# Side-chain recognition between a nanobody and a DUF1844 protein

The starting design is a 118-residue nanobody that rests its three binding loops against a largely helical surface of a DUF1844 domain-containing protein.

Target sequence: MSGLWTPGGGEPTPPQGNPVPAPEANAGSESEMGPEAAAEMARIRSEIASISVADHIANHAIGLWQLAVIHLTPDTASPTPNLSTINLDEARLAIDAMACLVDGLGSDLGENAETLQEALAQLRLAYVEVSEKINSGN

Starting nanobody: EVQLVESGGGVVQPGRSLRLSCAASGFFLLFYVMHWVRQAPGKGLEWIGNIDVFIVTNYNPSLKSLVTISRDDSTNTLYLQMNSLRAEDTAIYYCARSPPFSPEIDYWGKGTLVTVSS

Co-folded model of the target and the binder:
Amino acid sequence: MSGLWTPGGGEPTPPQGNPVPAPEANAGSESEMGPEAAAEMARIRSEIASISVADHIANHAIGLWQLAVIHLTPDTASPTPNLSTINLDEARLAIDAMACLVDGLGSDLGENAETLQEALAQLRLAYVEVSEKINSGN
Amino acid sequence: EVQLVESGGGVVQPGRSLRLSCAASGFFLLFYVMHWVRQAPGKGLEWIGNIDVFIVTNYNPSLKSLVTISRDDSTNTLYLQMNSLRAEDTAIYYCARSPPFSPEIDYWGKGTLVTVSS
Repeated sequence: MSGLWTPGGGEPTPPQGNPVPAPEANAGSESEMGPEAAAEMARIRSEIASISVADHIANHAIGLWQLAVIHLTPDTASPTPNLSTINLDEARLAIDAMACLVDGLGSDLGENAETLQEALAQLRLAYVEVSEKINSGN
Repeated sequence: EVQLVESGGGVVQPGRSLRLSCAASGFFLLFYVMHWVRQAPGKGLEWIGNIDVFIVTNYNPSLKSLVTISRDDSTNTLYLQMNSLRAEDTAIYYCARSPPFSPEIDYWGKGTLVTVSS
């Protein structure tokens, strides 16, 4: 099962922007699960295990990247740009967390390491630019 | 190597619908703002719309009711759905990429021709 961020097609899986459904995890709190619940839990466990840990980590890094973008850019979904989500402290925390994963793991992230490093570099430059605009304009 | 390859063009009758695809390689669509742009014979470039990194779409107001942009991150493919096609929609259709922090397009696809003709 390839994740949704792997190019070239494969099994679609949404990125960290949405909660990963684990709906049966809370339903299986009985002392002995019925055969259908146990089979569903085994299927879910097998499905998660079929994705490499490096790919799981890459998906988390993408989620942190998206959080930083939210805190660095105006919301343009409405006709008037909305600046309410800009927050440099939150953006920096998300950037630092992504950097821990990407710089800390390096080539252990496999084929996606270079792409994630480029995304992180873009994000760092954007942080500096937004920070300079806020500090010089206000 | 960054590549953008459009497909799905061809000859279509007026009033019909058509969906174009843009296969991206060398980068993940989710990190970029993706655009559709068209050029009718003998005319300049006309921006159709874009989809940002949060799947928020923006459209040229003159085309807004006729087009829908979407993307599939699992296949790294961008789509343009066009409805109620008219002869004036005859054009070469390009997908294009810009970074999320810059308005400038840094890569263009090769284009796919759509001919709307009875």

Nothing here has been assayed: all structures and effects on binding are computed predictions. Residues are numbered sequentially along each chain, without an antibody numbering scheme.

In the nanobody's CDR1, Phe28 lies against target Asn112 and Thr115, Leu30 meets Ile62, and Phe31 sits among Ile62, Trp65, Thr115, Leu116 and Ala119. In CDR2, Val53 rests on target Trp65, Phe54 covers Gln66, Val69 and Ile70, and Val56 reaches Ala77. In CDR3, Pro100 also meets target Trp65, while Phe101 spans Val69, Thr73, Leu123 and Ala126.

Each mutant carries one replacement in the nanobody and is compared with the template, the best design up to that point.

## 1. Phenylalanine 28 to serine

Predicted affinity improves when serine replaces Phe28. The ring's packing against target Asn112 and Thr115 gives way to a glancing contact with Thr115. Elsewhere, binder Phe101 gains contact with target Gln122, while binder Leu30 loosens from Ile62. Removing the bulky ring may let the loops settle more favorably. This mutant becomes the template.

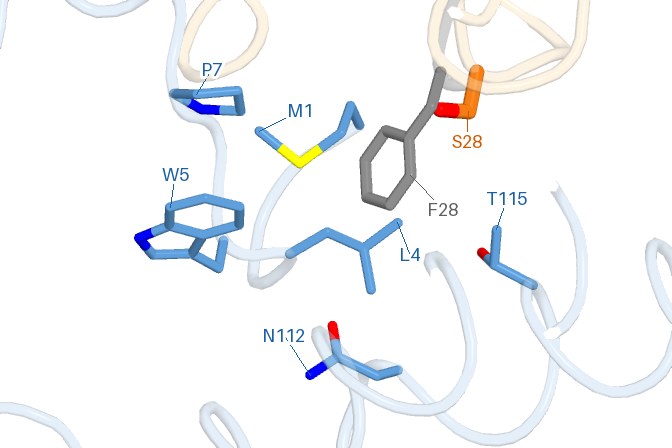
Phenylalanine 28 (gray) to serine (orange), with target residues in blue, including Asn112 and Thr115. Only one of the repeated predictions is pictured each time, with dashes for its possible hydrogen bonds; a bond that most other predictions lack is treated as absent in the text.

## 2. Leucine 30 to phenylalanine

Relative to the template, phenylalanine at position 30 makes a poorer predicted binder. Leucine only grazes target Ile62 and Trp65, whereas the ring lies against Ile62 and Gln66. The added contact brings no benefit, perhaps because a rigid aromatic group fits this site poorly. Leu30 stays.

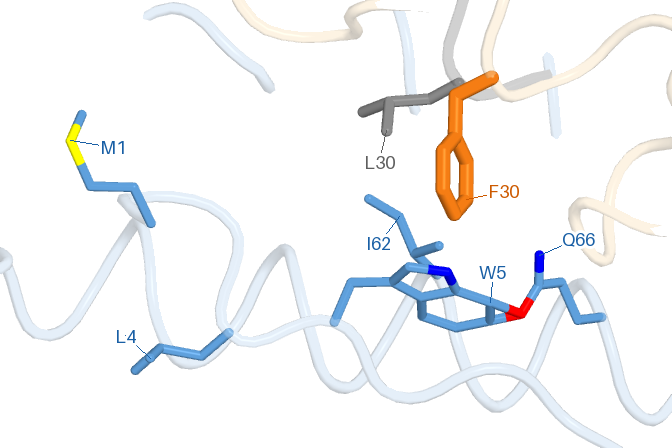
Leucine 30 to phenylalanine, with target residues including Ile62 and Gln66.

## 3. Isoleucine 55 to leucine

The replacement of Ile55 by leucine is computed to stabilize binding. Neither isomer makes a lasting contact with the target, so the contacts do not explain the gain. Moving the branch point away from the backbone might ease the conformation of CDR2. Leu55 is carried forward with Ser28.

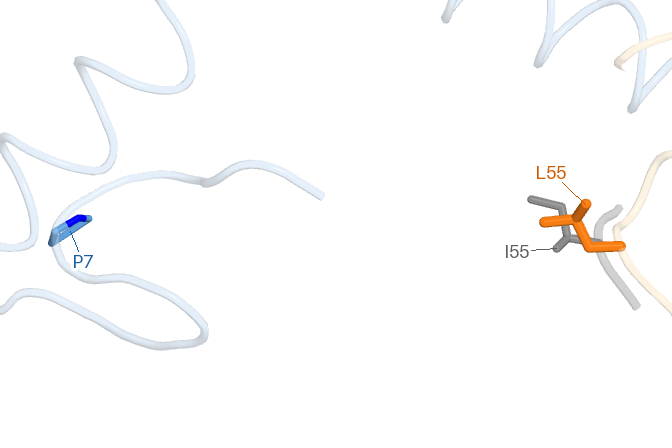
Isoleucine 55 to leucine, with target Pro7.

## 4. Aspartate 52 to methionine

The Met52 mutant is predicted to bind far more weakly than the template. Asp52 has no persistent partner on the target, and the mutant cannot be placed reliably, so its contacts are unknown. Aspartate often supports turns by hydrogen bonding to nearby backbone, and such a role in CDR2 is possible. Asp52 is retained.

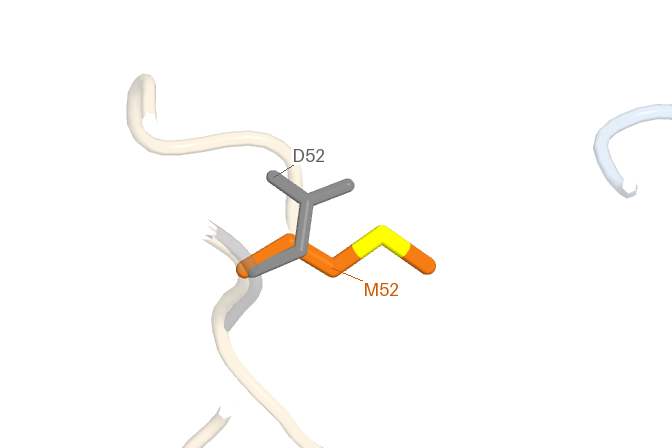
Aspartate 52 to methionine, with the mutant laid onto the template's pose and no target residue near enough to draw.

## 5. Proline 99 to serine

Modelled affinity rises with serine in place of Pro99. Proline makes no sustained target contact, and serine merely brushes Gln122, while a hydrogen bond from binder Tyr32 to that glutamine disappears. These changes do not readily account for the gain, but releasing proline's backbone constraint may help CDR3 seat itself. Ser99 joins the template.

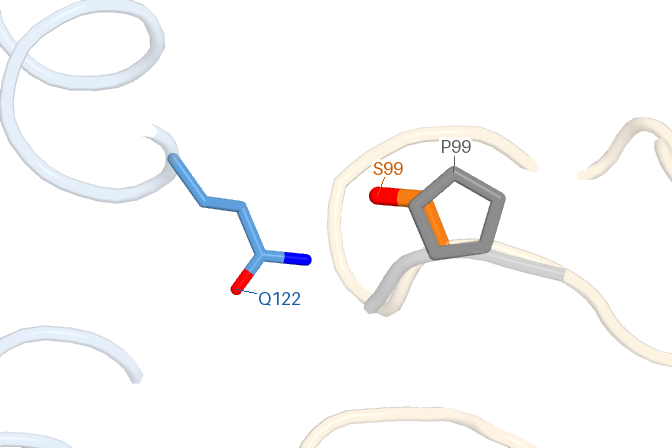
Proline 99 to serine, with target Gln122.

## 6. Valine 53 to alanine

Alanine at position 53 is expected to make the nanobody a poorer binder. Valine rests against target Trp65, and its backbone forms a hydrogen bond to Gln66. Alanine still reaches the tryptophan, but the bond is lost, suggesting that valine's bulk helps position the backbone. The template keeps Val53.

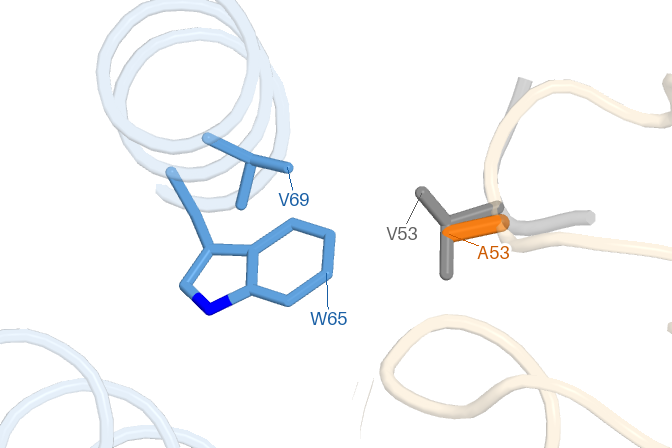
Valine 53 to alanine, with target Trp65 and Val69.

## 7. Valine 53 to leucine

Changing Val53 to leucine is predicted to be strongly destabilizing for binding. Leucine preserves both the contact with target Trp65 and the backbone bond to Gln66, and it also reaches Val69, so lost contacts are no explanation. Together with the alanine result, this suggests a space closely matched to valine, where a longer side chain introduces strain. Valine again stays.

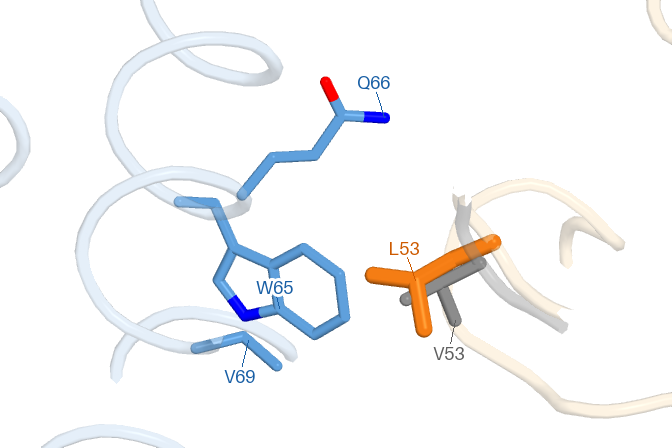
Valine 53 to leucine, with target Trp65, Gln66 and Val69.

## 8. Phenylalanine 31 to tyrosine

Against the template, the Tyr31 mutant is computed to bind more weakly. Both rings contact target Ile62, Trp65, Thr115 and Ala119, but the nanobody shifts and its Phe101 picks up target Leu123. This mostly nonpolar site may accommodate the hydroxyl only at a cost in desolvation or fit. Phe31 is kept.

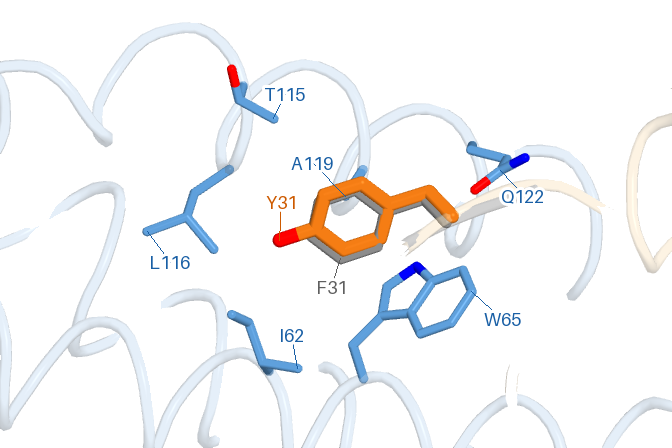
Phenylalanine 31 to tyrosine, with target residues including Ile62, Trp65, Thr115 and Ala119.

## 9. Phenylalanine 101 to methionine

Predicted affinity falls when methionine replaces Phe101. The ring spreads across target Val69, Leu72, Thr73, Gln122 and Ala126, whereas methionine holds only Thr73 and Ala126. A thin, flexible chain, though hydrophobic, apparently cannot bridge these helical segments as a broad ring does. The template is unchanged.

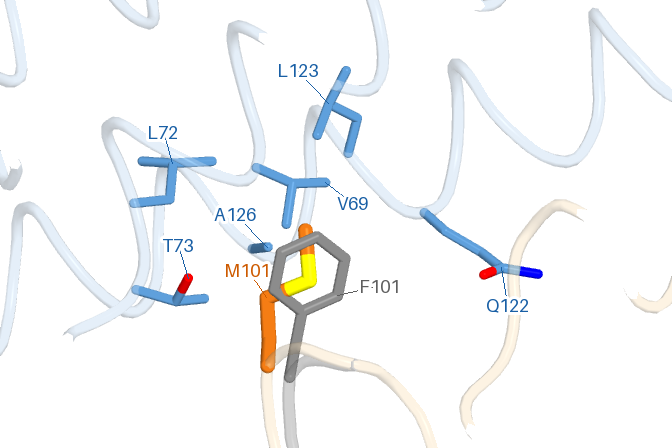
Phenylalanine 101 to methionine, with target Val69, Leu72, Thr73, Gln122, Leu123 and Ala126.

## 10. Serine 102 to aspartate

Aspartate at position 102 gives a predicted binder roughly equivalent to the template. Neither residue engages the target consistently, and the new charge probably remains in solvent. The replacement is not carried forward.

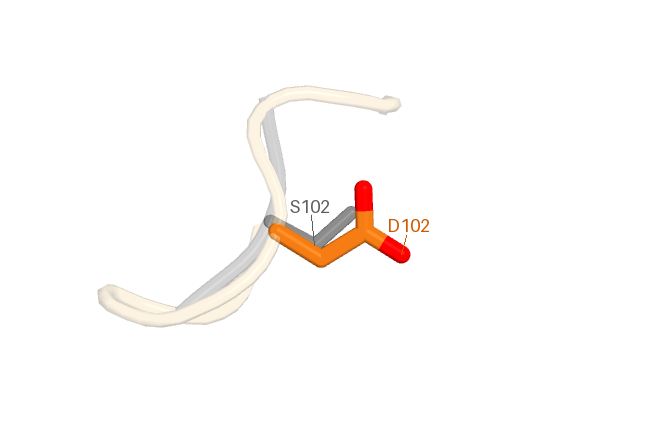
Serine 102 to aspartate, with no target residue near enough to draw.

## 11. Leucine 30 to tyrosine

The replacement of Leu30 by tyrosine destabilizes the modelled complex. In the present template leucine lies against target Ile62. Tyrosine does likewise, and binder Phe101 gains contact with target Leu123. As with phenylalanine, the penalty may come from accommodating a ring, since no contact is lost. Leucine remains.

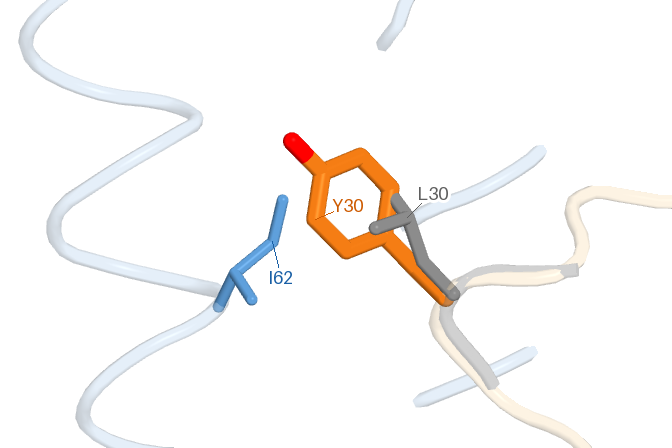
Leucine 30 to tyrosine beside target Ile62, with the template laid onto the mutant's pose.

## 12. Phenylalanine 31 to glycine

The Gly31 mutant is expected to bind much more weakly than the template. The ring's packing with target Ile62, Trp65, Thr115 and Ala119 is reduced to faint contact with Trp65 and Gln122. Glycine probably leaves the hydrophobic site unfilled and may also loosen CDR1. Phe31 stays in place.

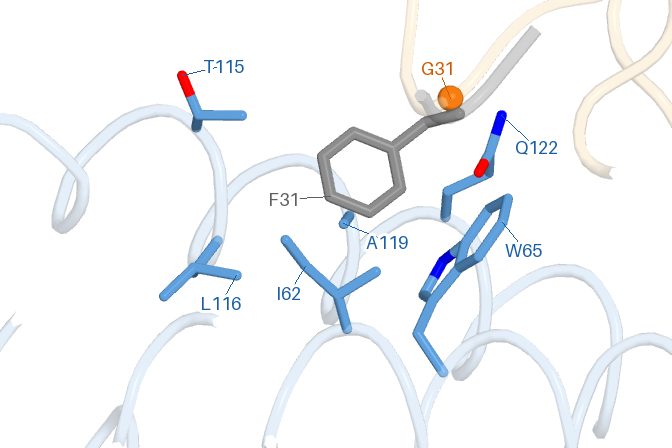
Phenylalanine 31 to glycine, with target residues including Ile62, Trp65, Thr115, Ala119 and Gln122.

## 13. Leucine 30 to tryptophan

Computed affinity drops sharply with tryptophan at position 30. The indole contacts target Ile62, as leucine does, and finds no further partner for its bulk. That the largest ring fares worst of the aromatics points to a limit on size or shape. The template retains leucine.

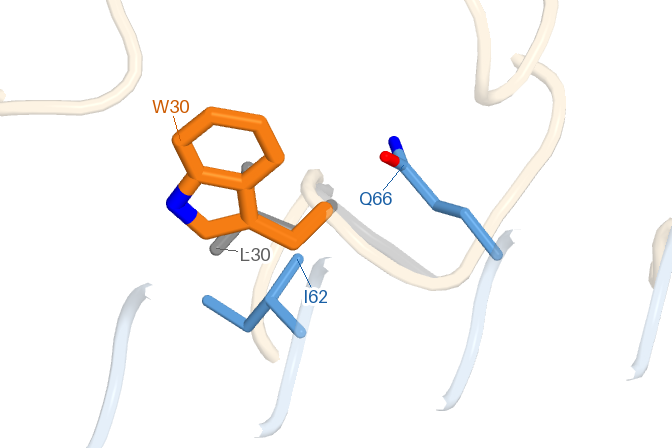
Leucine 30 to tryptophan, with target Ile62 and Gln66.

## 14. Serine 99 to glutamine

Glutamine at position 99 makes a far poorer predicted binder than the template. It presses against target Gln122, which serine only skims. The longer side chain may crowd the interface or bury its amide without a compensating hydrogen bond. Ser99, favored over both proline and glutamine, is kept.

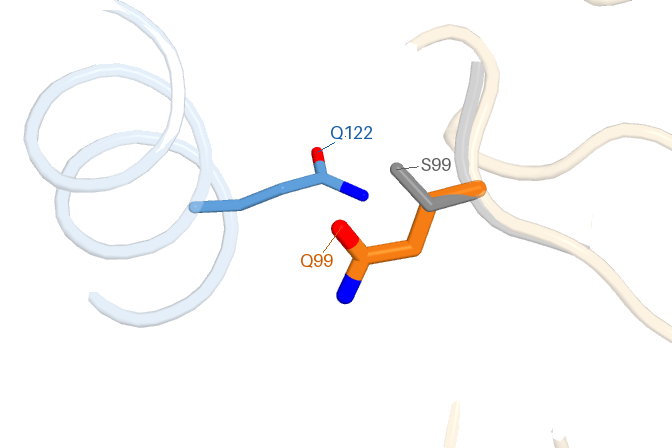
Serine 99 to glutamine beside target Gln122, with the template laid onto the mutant's pose.

## 15. Phenylalanine 54 to glutamate

Changing Phe54 to glutamate is predicted to destabilize binding. Of the ring's contacts with target Gln66, Val69 and Ile70, only the last survives, and the backbone bond from binder Val53 to Gln66 is also lost. A carboxylate seems ill suited to covering this largely nonpolar patch. Phe54 is retained.

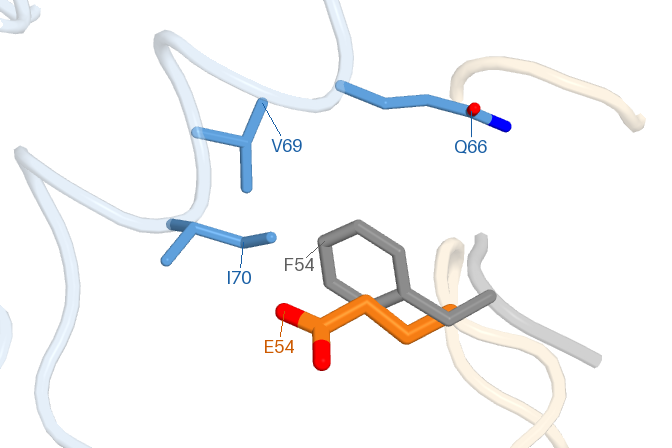
Phenylalanine 54 to glutamate, with target Gln66, Val69 and Ile70.

## 16. Leucine 30 to isoleucine

The Ile30 mutant and the template are predicted to bind about equally well. Both side chains rest on target Ile62, suggesting that aliphatic character and moderate size matter more here than the position of the branch. The template keeps Leu30.

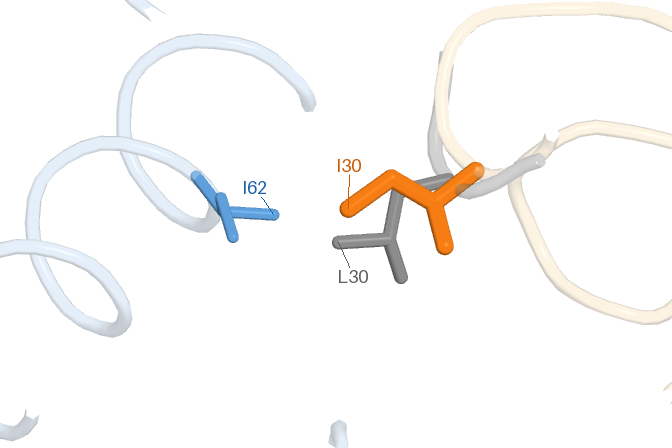
Leucine 30 to isoleucine, with target Ile62.

## The resulting design and the target's preferences

The best design overall combines phenylalanine 28 to serine, isoleucine 55 to leucine and proline 99 to serine. It is predicted to bind far better than the starting design, and its interface is modelled with confidence.

Final nanobody: EVQLVESGGGVVQPGRSLRLSCAASGFSLLFYVMHWVRQAPGKGLEWIGNIDVFLVTNYNPSLKSLVTISRDDSTNTLYLQMNSLRAEDTAIYYCARSSPFSPEIDYWGKGTLVTVSS

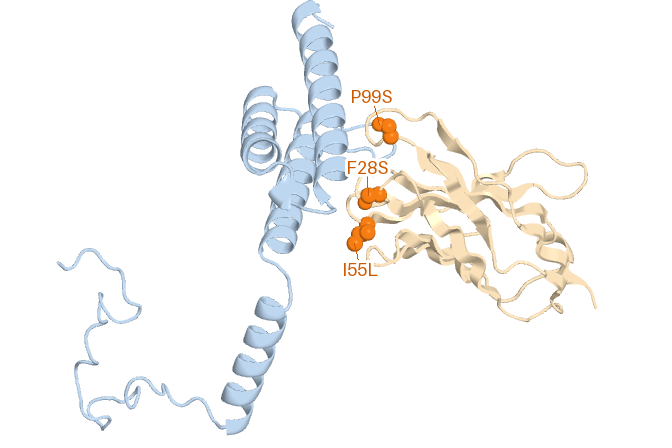
The final complex, with the target in pale blue, the nanobody in pale orange and the side chains that differ from the start as orange spheres.

The predictions favor a closely fitted hydrophobic surface around target Trp65 and Val69. Binder phenylalanines carry much of it: Phe31 among target Ile62, Trp65, Thr115 and Ala119, Phe54 over Gln66, Val69 and Ile70, and Phe101 reaching from Val69 and Leu72 to Gln122 and Ala126. Binder Val53 and Pro100 complete the packing on Trp65, although Pro100 is not varied here. Position 53 favors valine over both a smaller and a larger side chain, and position 30 favors leucine or isoleucine against target Ile62.

Around this core, the predictions favor serine at binder positions 28 and 99, leucine at 55 and the original aspartate at 52, even though these make little or no target contact. Position 102 accepts serine or aspartate. The choices to avoid are aromatic rings at 30, an added hydroxyl or a missing ring at 31, methionine at 52 or 101, glutamate at 54 and glutamine at 99. Extra contact alone is a poor guide to predicted affinity on this surface, where a side chain of the appropriate size repeatedly fares better than one that touches more.